Side-chain replacements in a minibinder against PTS transporter subunit EIIB

The target was the EIIB subunit of a PTS transporter from Bacillota, possibly one domain of a larger protein. The binder was a helical miniprotein of 93 residues.

Target sequence: MNDKELAKKIYDLVGGSENIDSAMYCATRLKVMVRDKSKVKIKEIENLPKVKGSFFNAGQYQIILGTGLVDKVYDEFAPLLKGSSSSGEPTTKKF

Starting binder: SKEEEYEEAKKTILRLKEIGEDAEKKGSLESKMAFFEKVVQSDAIDIILKQNPTFRRKYTAIHDAYFDAKKKNDEAALKKAALDLLKILRDLR

Here is the predicted structure of the unmutated complex.
Amino acid sequence: MNDKELAKKIYDLVGGSENIDSAMYCATRLKVMVRDKSKVKIKEIENLPKVKGSFFNAGQYQIILGTGLVDKVYDEFAPLLKGSSSSGEPTTKKF
Amino acid sequence: SKEEEYEEAKKTILRLKEIGEDAEKKGSLESKMAFFEKVVQSDAIDIILKQNPTFRRKYTAIHDAYFDAKKKNDEAALKKAALDLLKILRDLR
Repeated sequence: MNDKELAKKIYDLVGGSENIDSAMYCATRLKVMVRDKSKVKIKEIENLPKVKGSFFNAGQYQIILGTGLVDKVYDEFAPLLKGSSSSGEPTTKKF
Repeated sequence: SKEEEYEEAKKTILRLKEIGEDAEKKGSLESKMAFFEKVVQSDAIDIILKQNPTFRRKYTAIHDAYFDAKKKNDEAALKKAALDLLKILRDLR
């Protein structure tokens, strides 16, 4: 599964544009602010290849992808949010 | 300020380090994995990684080794990664 396919599956499994307020990333994690946590298909996301795990922190759903992958997945994920509210900014100073 | 943010993050990480010290004493794989994943999931680690490139380089190698070991159910590699994380937390500046 390439990075574009992975980003699209994550996008769909978190609930698509209707459930996503914004996205950003850090050194190792893709961070998705969701509207309704119950729409996130957590087990299916965690079963995706290259996904190392996930968790919620203060309503933000965070997907552990590790270094070298997270920025590539974010670059494919961010264009999918065109129909959502504001997009997140990447953590550029670290990576 | 960035310096205050970093110092607060470091205090949080040093509290997590104590969980790691306890996990080392107990010896169980579960306690070591719980320690590791508490660090991974913390907001404090992001602040440290952003501002400390030497630590970030060490951390990312250990982080990736841990999750590779977890996928393979490699208990020895999981324990080693948890110990390696603890070692770099002990040296955190």

The site comprised target residues R29, K52, F55, N57 and I64 in strands, and C26, A27, T28, G66, T67 and F95 in loops. The binder met it with helices 2, 3 and 4. All structures and binding effects described here were computed, and none was measured in an experiment. Each variant was built on the running best, initially the starting binder, and compared with it.

The first replacement was D46->E in binder helix 3, where the aspartate lay against target C26 and formed salt bridges with R29 and K31. Predicted binding rose sharply, and the variant became the running best. The glutamate gave up target K31 but kept the R29 bridge, packed against C26, A27 and R29, and hydrogen-bonded to T28 and the A27 backbone. Binder T60 also gained a hydrogen bond to target T67. The extra methylene probably let the carboxylate reach the loop's donors while staying paired with the arginine.

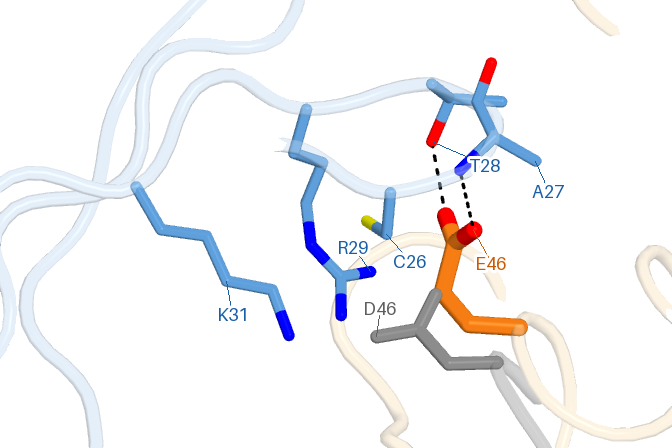
D46->E with target C26, A27, T28, R29 and K31, showing the old side chain in gray, the new one in orange and the target's residues in blue. Dashes in these pictures mark polar contacts in a single prediction; the description keeps to bonds found in a majority of the models.

Binder F67, in helix 4, rested on target K52. What F67->P did to predicted binding was weaken it greatly. Proline still touched that lysine, but the binder shifted and its T60 lost the bond to target T67. Proline lacks a backbone NH and probably distorted the helix.

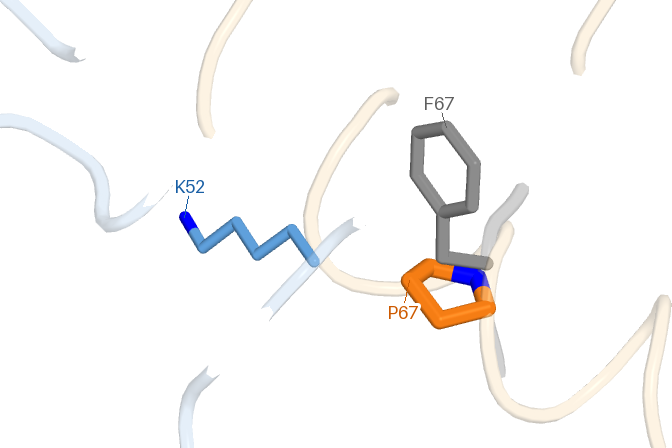
F67->P beside target K52, with the old binder laid onto the new pose.

Q41->N shortened a helix 2 side chain that lay against target F55. With it, the binder's predicted hold loosened greatly, and no reliable bound arrangement emerged. Asparagine retains the amide, so the loss may reflect its shorter reach or its poorer fit in a helix.

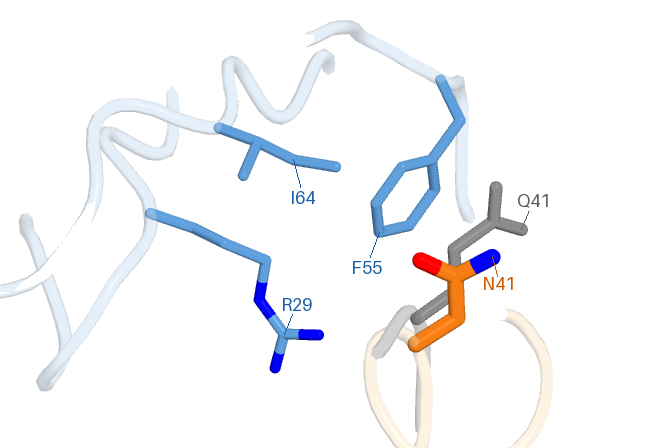
Q41->N near target R29, F55 and I64.

T60->Q and D68->E were made together in helix 4. The threonine hydrogen-bonded to target T67, while the aspartate had no lasting contact. The model indicated severely impaired binding. Yet binder Q60 kept the bond and added packing against target T67, and E68 remained unengaged, so the contacts did not explain the loss.

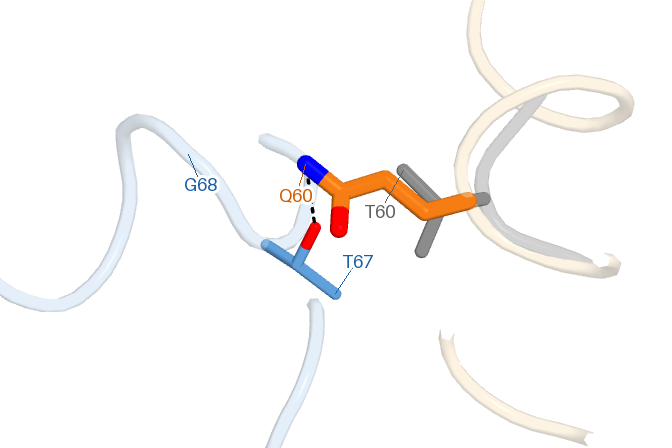
T60->Q near target T67 and G68.

The next variant combined Q41->F and H63->M, at binder positions touching target F55 and K52 respectively. Put simply, it was predicted to stick much less tightly. Both contacts survived, and F41 added target I64 and a backbone hydrogen bond to R29. Binder D64 gained a salt bridge with target K52, while binder E46 slid from packing on A27 to T28. That disturbance may have mattered, but neither replacement could be singled out.

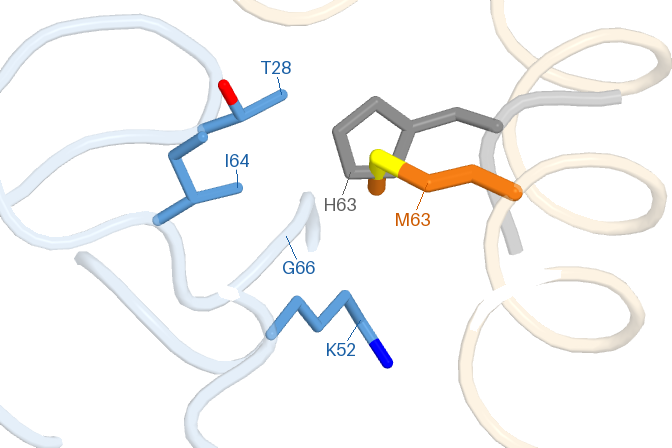
H63->M among target T28, K52, I64 and G66.

E46->M replaced the binder glutamate that engaged target C26 through R29. Predicted binding went down steeply, and the binder could not be placed with confidence. Methionine is similar in length but uncharged and a poor hydrogen-bond acceptor, which suggested that reach alone was insufficient.

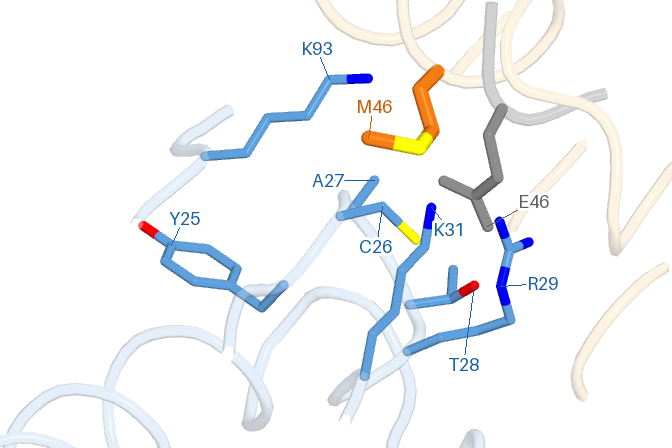
E46->M near target C26, A27, T28, R29 and K31.

E46->D was paired with T60->S, altering both that glutamate and the binder threonine bonded to target T67. Computed binding fell far below the running best. The aspartate returned to target C26, R29 and K31 without the loop hydrogen bonds, and the serine merely rested against T67. Binder S42 also lost a backbone bond to target R29. Undoing the earlier gain at position 46 could have accounted for much of the decline.

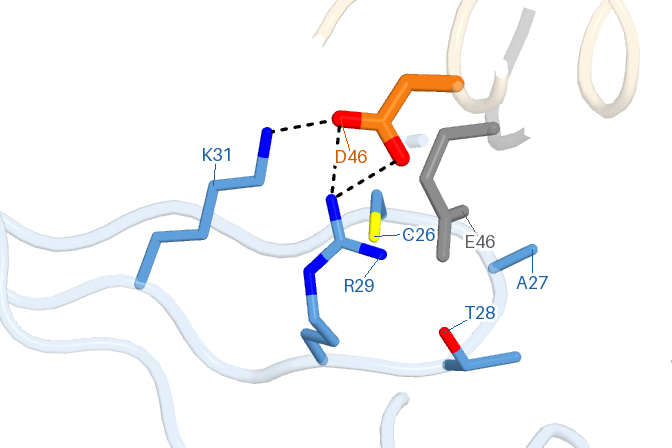
E46->D with target C26, A27, T28, R29 and K31.

Binder K50, in helix 3, only grazed target F95, and binder D64, in helix 4, only grazed K52. The predicted effect of K50->L with D64->N was to weaken binding. The leucine packed against target K93 and F95, while the asparagine remained marginal. Added packing near the target's C-terminus may have been worth less than the negative charge removed beside its K52.

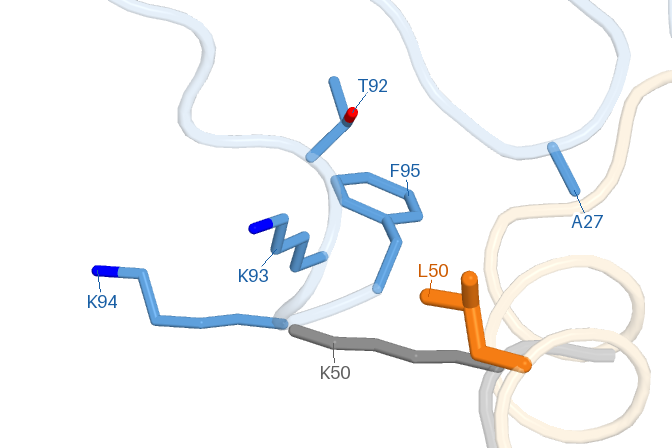
K50->L near target A27, K93, K94 and F95.

Q41->V and T60->N changed the binder residues that contacted target F55 and T67. The modelled hold loosened greatly, leaving no dependable pose. Valine, like asparagine before it, shortened position 41, though the second replacement prevented a firm attribution.

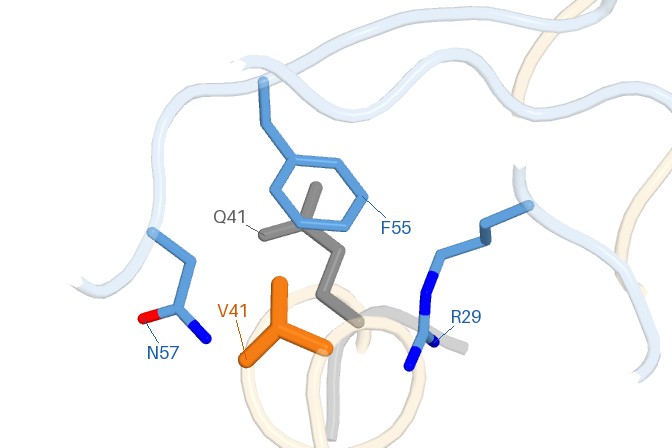
Q41->V near target R29, F55 and N57.

E46->Y, at the glutamate bound to target C26 through R29, came with K71->L, at a binder position lacking steady contact. The model gave greatly impaired binding. The binder adopted a different pose, with its Y46 against target K52 and I64 and its L71 brushing K94. A bulky, uncharged ring probably could not reproduce the glutamate's polar network.

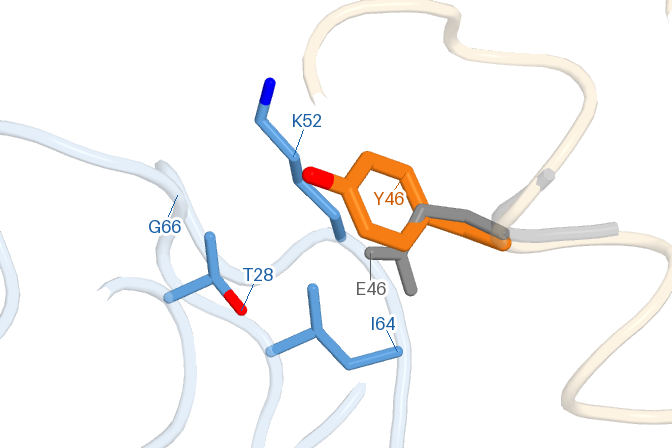
E46->Y with target T28, K52, I64 and G66, the old binder laid onto the new pose.

In binder helix 3, L49 lay against target A27 and K50 skimmed F95. L49->F with K50->E was predicted to make the binder stick far less tightly, and its placement became uncertain. The larger ring may have crowded the target loop, although the charge reversal could also have contributed.

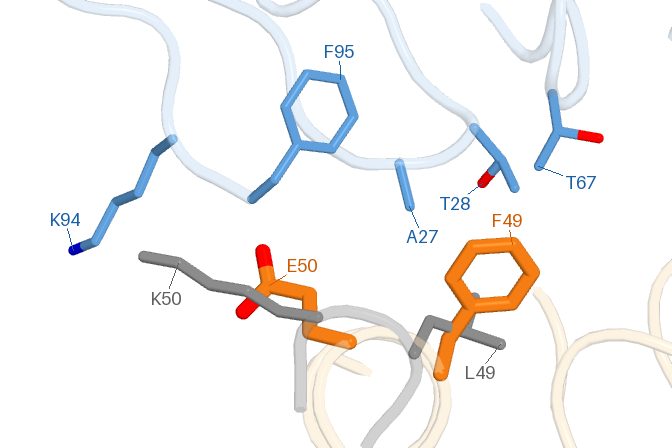
L49->F and K50->E near target A27, T28, T67, K94 and F95.

K17->L changed a helix 1 residue with no regular target contact, and the accompanying E46->D shortened the side chain bonded to target A27, T28 and R29. Predicted binding dropped sharply. Binder L17 made no steady contact, and D46 again traded the loop hydrogen bonds for target K31. Binder S42 and T60 lost their bonds to target R29 and T67, which suggested that the glutamate helped seat the wider interface.

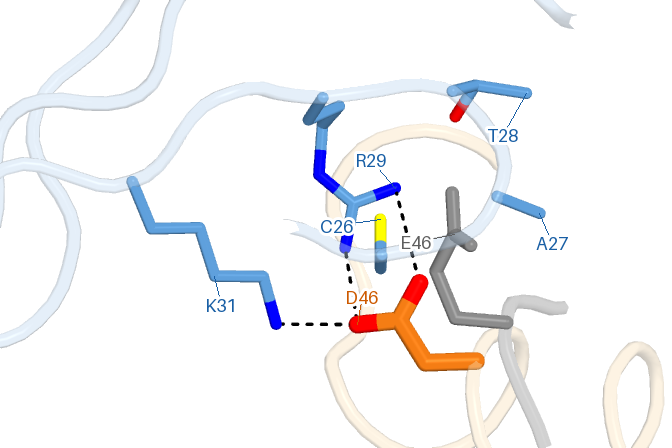
E46->D beside target C26, A27, T28, R29 and K31.

Binder D43, at the start of helix 3, formed a salt bridge with target R29. D43->P sent computed binding far down, with no trustworthy complex. Proline is often tolerated at the beginning of a helix, so the missing charge was a plausible cause, though backbone strain was not excluded.

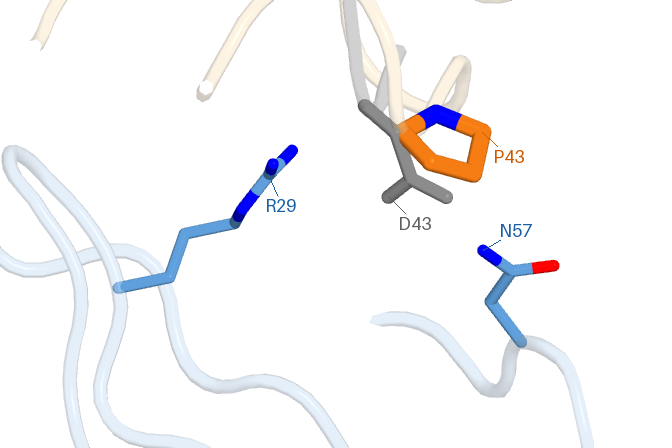
D43->P near target R29 and N57.

E37->M in helix 2 and R56->M in helix 4 replaced charged binder residues that had no steady target contact in the running best. Together they strengthened predicted binding, and both were carried forward. Binder M56 packed against target T67, and M37 lightly touched I64. Flexible nonpolar side chains may have suited these edges better than unpaired charges, but their separate contributions were unknown.

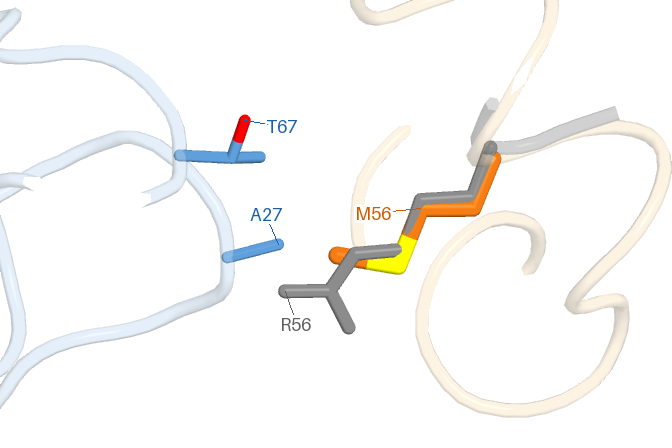
R56->M near target A27 and T67.

Q41->K and H63->F followed, at the binder residues lying against target F55 and K52. The predicted hold tightened, and this variant became the running best. The lysine kept the F55 contact, while the phenylalanine packed against target T28, K52, I64 and G66, and binder F67 lost its contact with I64. The broad nonpolar ring probably filled this patch better than histidine or methionine, though the lysine may have shared the credit.

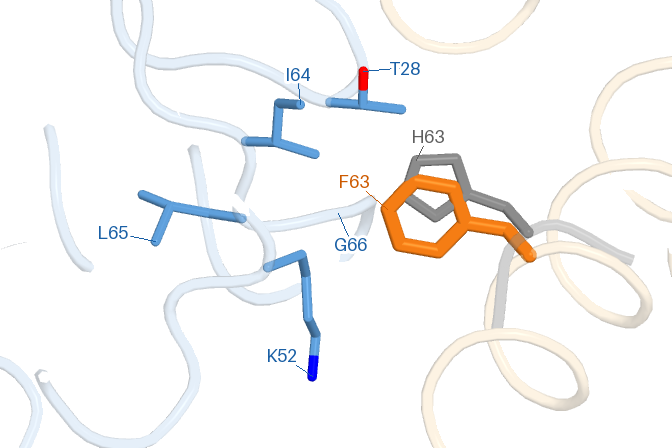
H63->F among target T28, K52, I64, L65 and G66.

E46->W and F67->Q replaced the binder glutamate, by then also bonded to the target T28 backbone, and the ring resting on target K52. The model predicted severely impaired binding and found no convincing pose. Either change might have sufficed, since single replacements at both positions had already been costly.

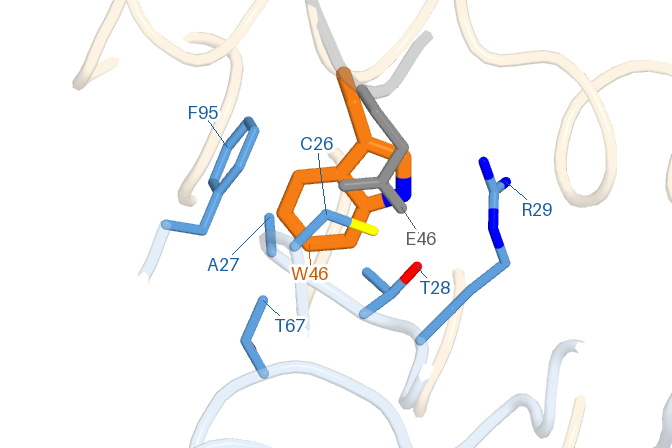
E46->W near target C26, A27, T28 and R29, with the variant laid onto the earlier design's pose.

K41->F and E46->Y put aromatic rings at the binder positions facing target F55 and the C26 to R29 segment. The binder was expected to stick much less tightly, and its position was unresolved. Loss of the carboxylate was the likeliest cause, although phenylalanine at 41 had also appeared in an earlier weakened variant.

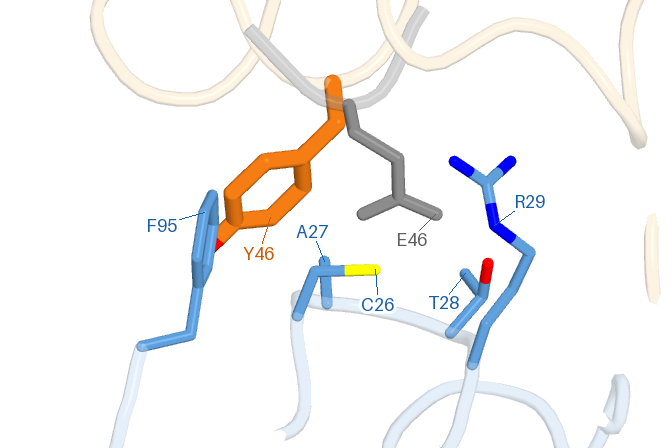
E46->Y near target C26, A27, T28, R29 and F95, with the variant laid onto the earlier design's pose.

L49->V and F67->L reduced the binder side chains lying against target A27 and K52. Predicted binding went down greatly. Both contacts persisted and binder D64 gained a salt bridge with target K52, but binder V40, E46 and T60 lost, respectively, packing on I64, packing on A27 and the bond to T67. The smaller residues probably let the helices settle less favorably.

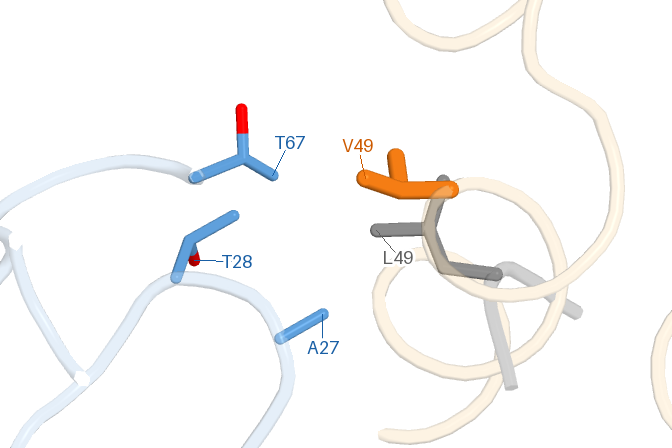
L49->V near target A27, T28 and T67.

The best design overall carried E37->M, Q41->K, D46->E, R56->M and H63->F. Its predicted binding was far better than that of the starting binder, and its interface was modelled with confidence.

Final binder: SKEEEYEEAKKTILRLKEIGEDAEKKGSLESKMAFFMKVVKSDAIEIILKQNPTFMRKYTAIFDAYFDAKKKNDEAALKKAALDLLKILRDLR

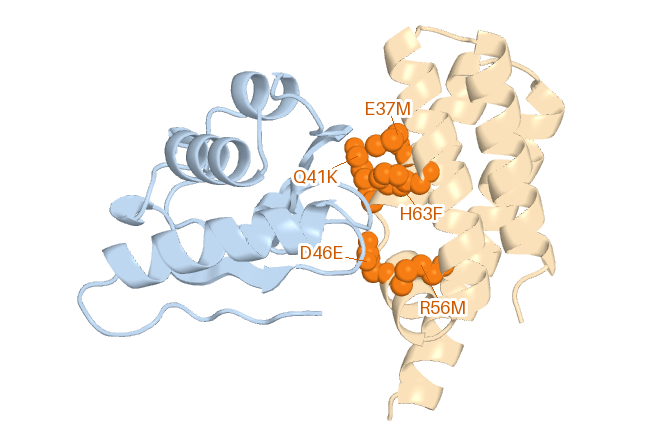
The final complex, with the target in pale blue, the binder in pale orange and side chains that differ from the start as orange spheres.

The predictions favored, above all, glutamate at binder position 46, with the length and charge to join target R29 to the A27 and T28 loop. Shorter, nonpolar and aromatic alternatives all fared much worse. Target R29 was further held by binder D43 and by backbone hydrogen bonds involving V40 and S42.

Around this polar center, the predictions favored phenylalanine at binder position 63 over target T28, K52, I64 and G66, and phenylalanine at 67 against K52. They also favored a long, flexible glutamine or lysine at 41 against target F55, leucine at 49 against A27, and threonine at 60 bonded to T67, with methionines at 37 and 56 on the margins. Much of this evidence came from paired replacements and was therefore less certain. The changes to avoid were proline at binder positions 43 or 67, shortening at 41, and any departure from glutamate at 46. Extra contacts did not by themselves mean better predicted binding.